The target is the translation elongation factor EFTu/EF1A C-terminal domain-containing protein from Streptomyces.

Target sequence: MNVGLLLHGAEAGEAERGQVLAAPGSIAAHAVFAADIALLSEDEGAAEVRTGGSLAFYVRAAAVRGVVTLPHGMDVLRPLHTATVTVALERPVALEESQAFAFRHQGRAAGSGTVTRLLRQFPGVSR

Starting minibinder sequence: NPPEIVEINSPNSPLDEEEEDGGRKHRLTIILFFPDGEILFNTVEVKSKKELEELIEELMEEFPGVSRINVVYMDEGRIILTIRLRPQ

All structures and outcomes described here were computed, and none was measured.

Where N42->Y was made, in strand 3, the binder's predicted affinity slipped. N42 had hydrogen-bonded to target Q121 and to the backbone of target F122, while resting against F122. The variant could not be placed reliably on the target, but a tyrosine is probably too long to make the same bonds. The starting design remained the parent.

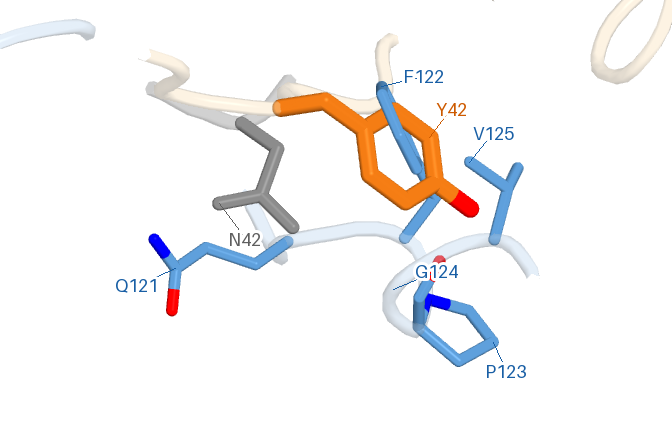
N42->Y overlaid on the parent's pose, with the old side chain in gray, the new one in orange and target residues Q121 to V125 in blue. Here and below, any dashes link polar atoms that lie close in one sampled model; some don't hold up in repeat predictions, and the text doesn't count them.

L40->Q, also in strand 3, was predicted to make a poorer binder than the parent. L40 had lain against target R120 and F122, and no dependable pose emerged with glutamine. A polar amide presumably suits an aromatic ring and the aliphatic stem of an arginine less well than leucine does.

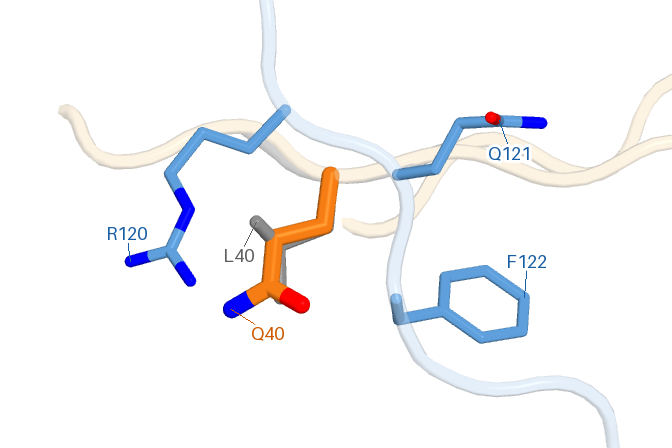
L40->Q, with target R120, Q121 and F122.

F41->W yielded a binder that was modelled to grip the target more firmly than the parent. In strand 3, F41 had contacted target V32, L119, R120 and Q121 and paired its backbone with those of R120 and F122. Tryptophan kept the pairing, exchanged packing on R120 for target H30 and A31, and hydrogen-bonded to the backbone of L119. The larger ring and its NH donor plausibly explain the gain. As the pose shifted, binder I31 met target V32 and binder I79 met target V67, while binder E51 lost its salt bridge to target R127. This variant became the parent.

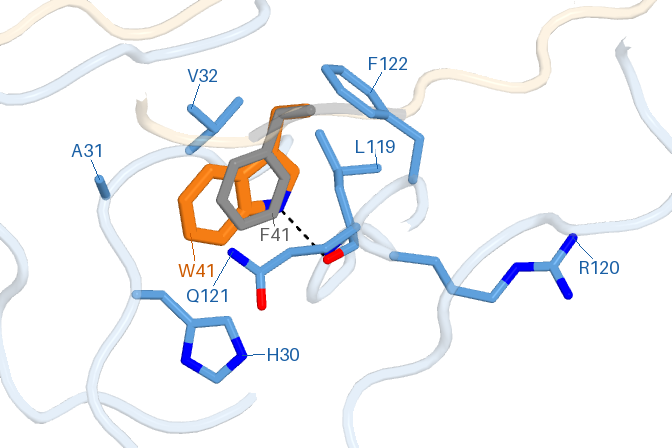
F41->W, with the old binder overlaid on the new pose, beside target H30 to V32 and L119 to F122.

With W41->F/E57->K, the binder's predicted grip was worse. Phenylalanine gave up the contacts with target H30 and A31 and the hydrogen bond to target L119, and the pose moved. Binder position 57, in helix 2, had no stable contact as either residue. Given the preceding variant, losing tryptophan was the likelier cause, although E57->K was not tested alone.

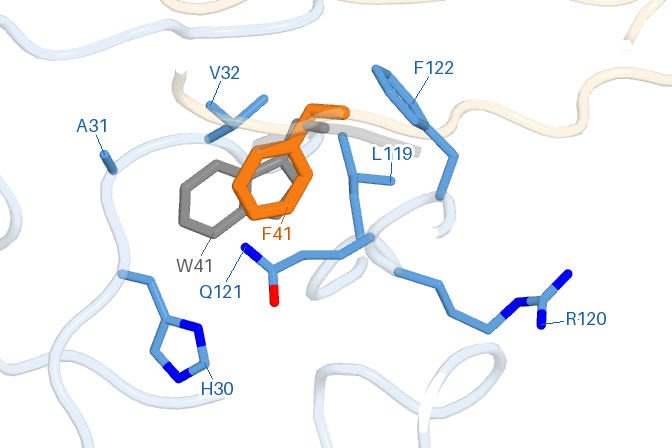
W41->F, with target H30 to V32 and L119 to F122.

After E38->D, in strand 3, the binder was expected to bind much as before. E38 had no persistent contact in this parent, whereas aspartate formed salt bridges with target R117 and R120. These brought no clear benefit, perhaps because charge pairs at a surface compete with water. The substitution was not kept.

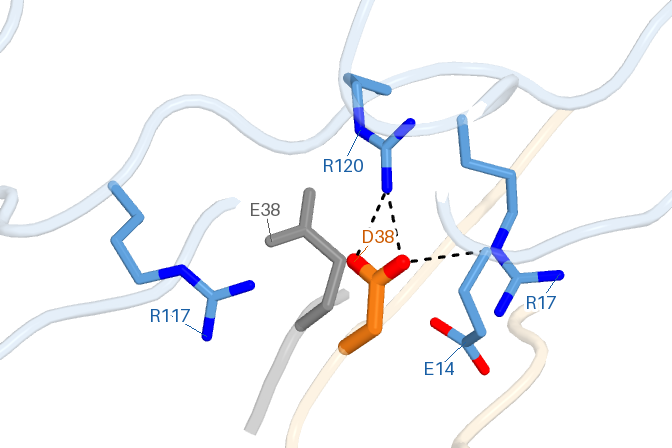
E38->D, with target E14, R17, R117 and R120.

Weaker binding was computed for P2->L/F34->Y. Neither binder position, 2 in a loop or 34 in strand 2, touched the target consistently before or after. The pose changed, but the contacts do not explain the loss.

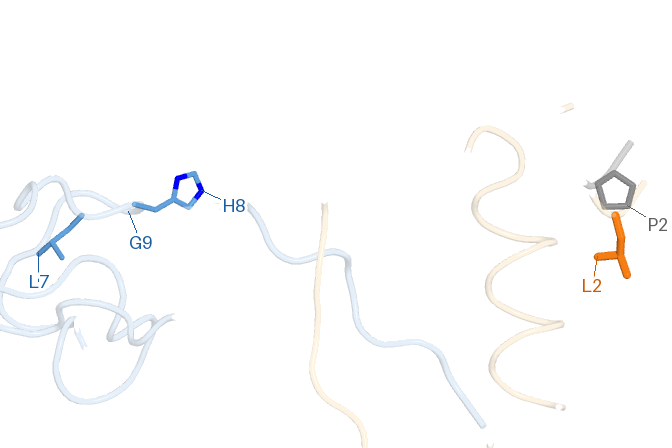
P2->L, with target L7, H8 and G9.

Where L40->A/L59->V was made, predicted affinity fell. Binder A40 still met target R120 and F122, but binder position 59, in helix 2, lost F122 and only grazed target V125. In the shifted pose, binder E58 settled against V125. Both substitutions shortened side chains around F122, suggesting poorer burial of that ring, though their effects could not be separated.

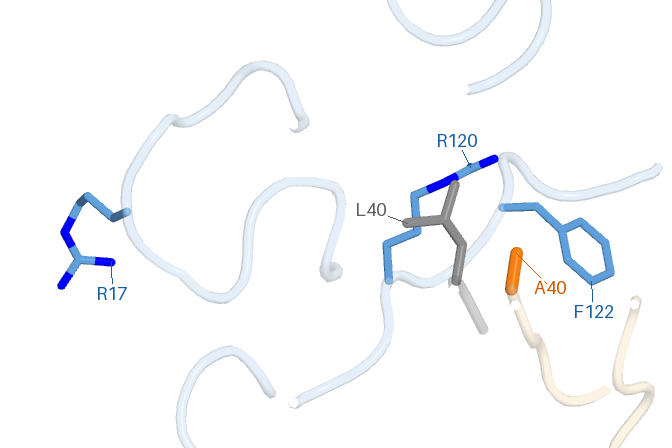
L40->A, with target R17, R120 and F122.

G37->Q, in strand 3, was predicted to leave the binder on par with the parent. The glycine backbone had hydrogen-bonded to target R117, which glutamine merely brushed. That bond apparently contributed little, and the parent was retained.

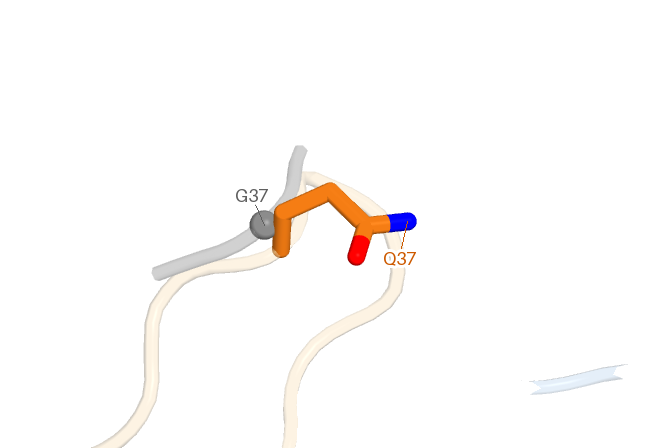
G37->Q, with no target residue near enough to be drawn.

E76->Q yielded a binder modelled to grip about as firmly as the parent. E76, in a binder loop, had made only glancing contact with target S54 and R65, and glutamine made no lasting contact. The charge seemed dispensable at this fringe of the interface, and the substitution was not carried forward.

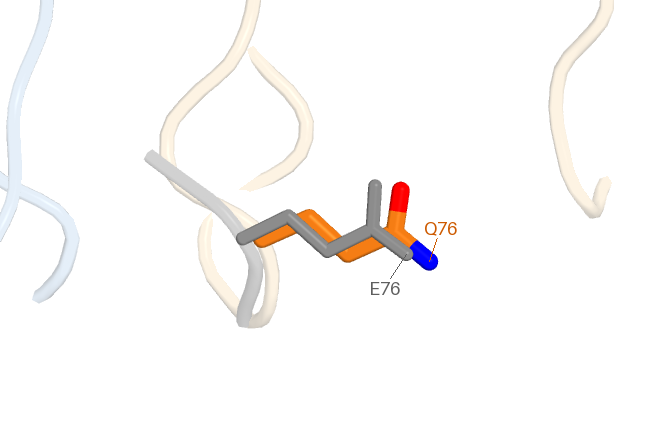
E76->Q, with no target residue within drawing distance.

With I31->L/E62->R, the binder was predicted to grip the target better. In strand 2, binder position 31 moved from target V32 to target T86. In helix 2, E62 had lacked a regular partner, but arginine hydrogen-bonded to the backbone of target P123 and G124. Its long side chain can donate to carbonyls, which glutamate cannot do. The pose also adjusted: binder E58 and L59 closed on target V125, binder E51 regained its salt bridge to target R127, and binder F33 left target T86. Neither substitution was tested alone, and both passed into the new parent.

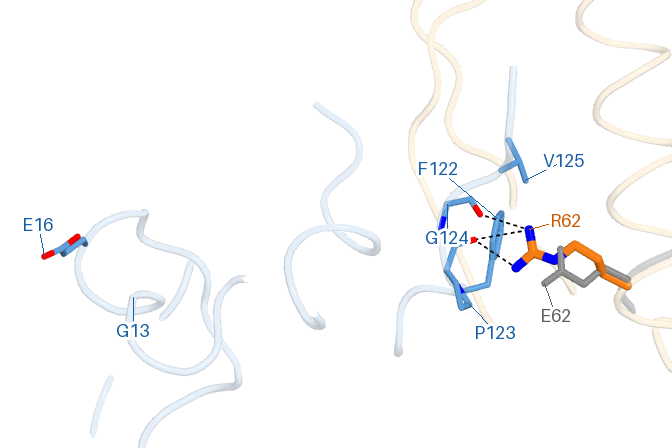
E62->R, with target G13, E16 and F122 to V125.

After E38->Y, the binder was expected to bind far more loosely. In this parent E38 formed a salt bridge with target R120, and the tyrosine variant had no trustworthy pose. Since an earlier parent had managed without that bridge and had tolerated aspartate, the ring's bulk may have mattered as much as the lost charge.

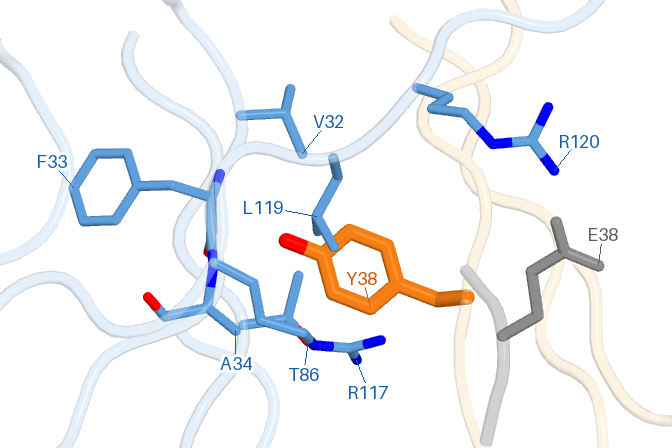
E38->Y overlaid on the parent's pose, with target residues including V32, R117, L119 and R120.

Tighter binding was computed for L40->F/N70->K. Binder F40 lay against target R120 and F122, as leucine had. In strand 4, binder N70 had hydrogen-bonded to target T69, whereas lysine packed against it, presumably through its aliphatic stem. The salt bridge from binder E38 to target R120 disappeared. This comparison alone could not apportion the gain, and the variant became the parent.

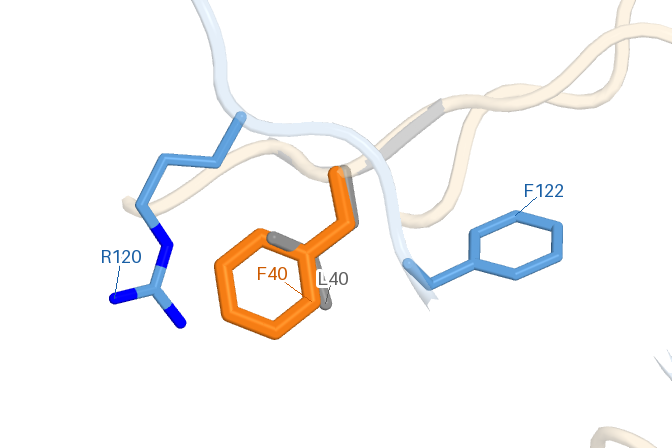
L40->F, with target R120 and F122.

Where N42->L/E58->R was made, predicted affinity dropped sharply. Leucine could not supply the side-chain hydrogen bonds that binder N42 made to target Q121 and F122. Binder E58 had rested on target V125 and bonded to the backbone of target S126, and arginine reversed its charge. No reliable pose was obtained, and either substitution could have been responsible.

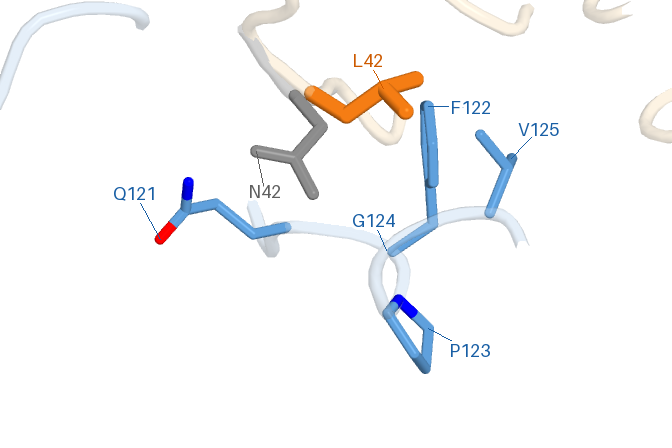
N42->L overlaid on the parent's pose, with target Q121 to V125.

L32->P was predicted to make a far poorer binder than the parent. L32, in strand 2, had been one of the hydrophobic residues around target F122. Proline lacks a backbone NH and fits badly within a sheet, so it may have distorted the binder itself, although the modelled complex was too uncertain to show this.

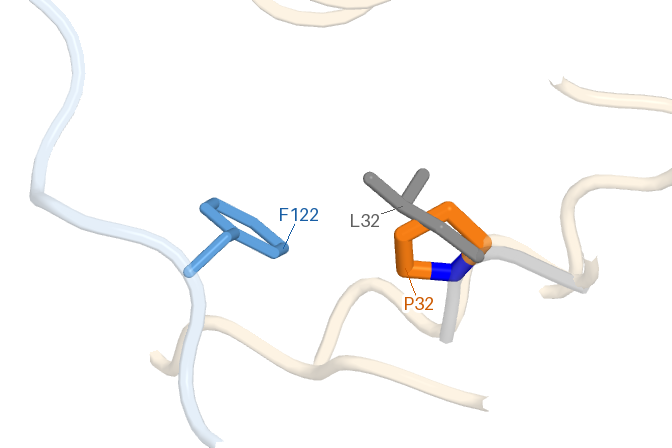
L32->P, with target F122.

F40->E/W41->Y yielded a binder modelled to grip much less firmly than the parent. Binder E40 still touched target R120 and F122, but placed a charge beside the aromatic ring. Binder Y41 kept the backbone pairing yet lost target A31 and the hydrogen bond to target L119. New packing of Y41 on R120, and of binder N42 on target Q121, did not compensate. Both substitutions echoed earlier losses at these positions, so both may have contributed.

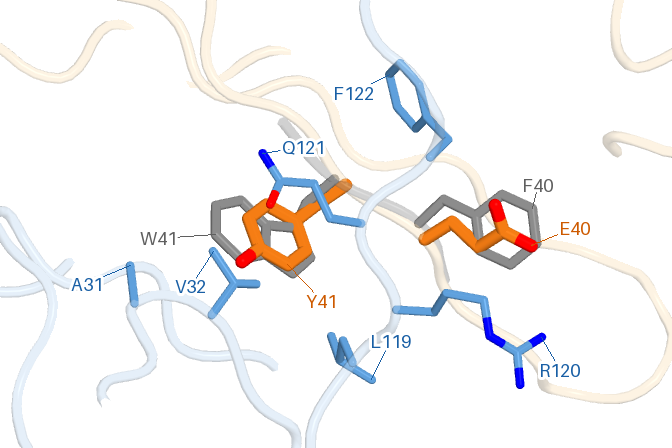
F40->E/W41->Y, with target A31, V32 and L119 to F122.

With E51->H, in helix 2, the binder's predicted grip was far worse. E51 had only skimmed target R127 in this parent, and histidine held no stable contact. Lost attraction to the arginine may have played a part, but so slight a contact does not account for the size of the drop.

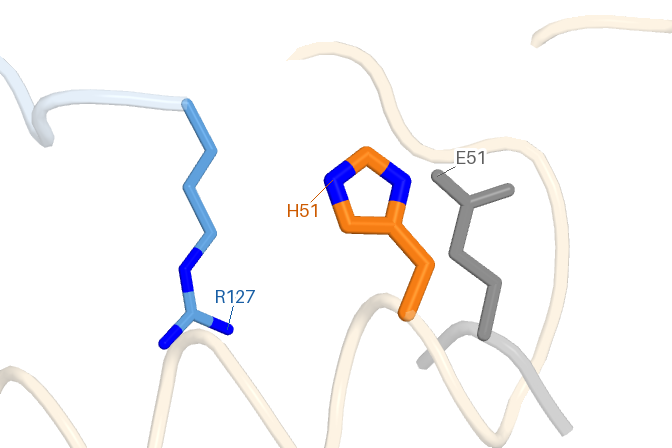
E51->H, with target R127.

After F40->L, the binder was expected to bind more tightly. Both residues contacted target R120 and F122, so the contacts do not explain the preference, though leucine may simply fit more easily. The substitution was kept. This variant differed only by N70->K from the parent that preceded L40->F/N70->K, so that pair's gain could now be assigned to the lysine.

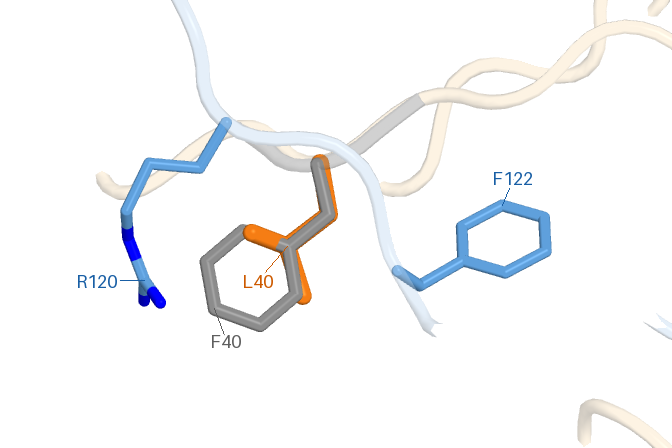
F40->L, with target R120 and F122.

This last variant was the best overall. It carried I31->L/F41->W/E62->R/N70->K, had a confidently modelled interface, and was predicted to bind far better than the starting design.

Final sequence: NPPEIVEINSPNSPLDEEEEDGGRKHRLTILLFFPDGEILWNTVEVKSKKELEELIEELMERFPGVSRIKVVYMDEGRIILTIRLRPQ

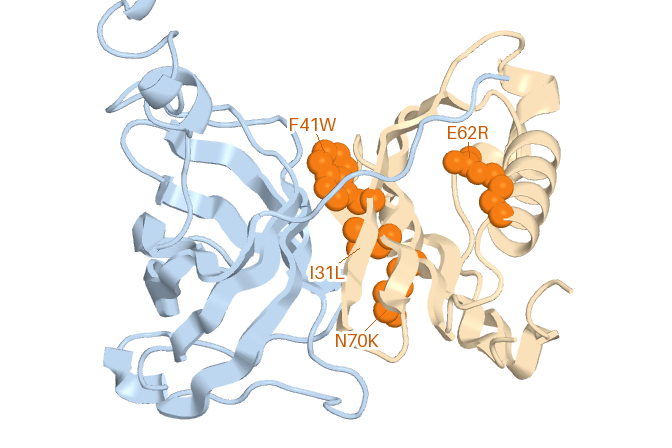
The whole final complex, with the target in pale blue, the binder in pale orange and the side chains that differ from the start as orange spheres.

The predictions favor a binder whose strand 3 pairs with the target backbone at R120 and F122. On that strand they favor tryptophan at 41, covering target A31, V32, L119 and Q121 and bonding to the L119 backbone, and asparagine at 42, bonding to target Q121 and F122. Target F122 appears to want a hydrophobic enclosure, supplied by binder I30, L32, L40, L59 and F63, with leucine preferred to phenylalanine or glutamine at 40. Around this core, lysine is favored at binder position 70 against target T69. Binder L31 and R62 are favored as a pair, meeting target T86 and the backbone of target P123 respectively.

The predictions also favor keeping acidic residues at binder positions 38 and 51, although extra salt bridges did not by themselves help. They argue against proline at binder position 32, tyrosine at 38, polar residues at 40, smaller rings at 41, replacing N42 with tyrosine or perhaps leucine, and shortening 40 and 59 together.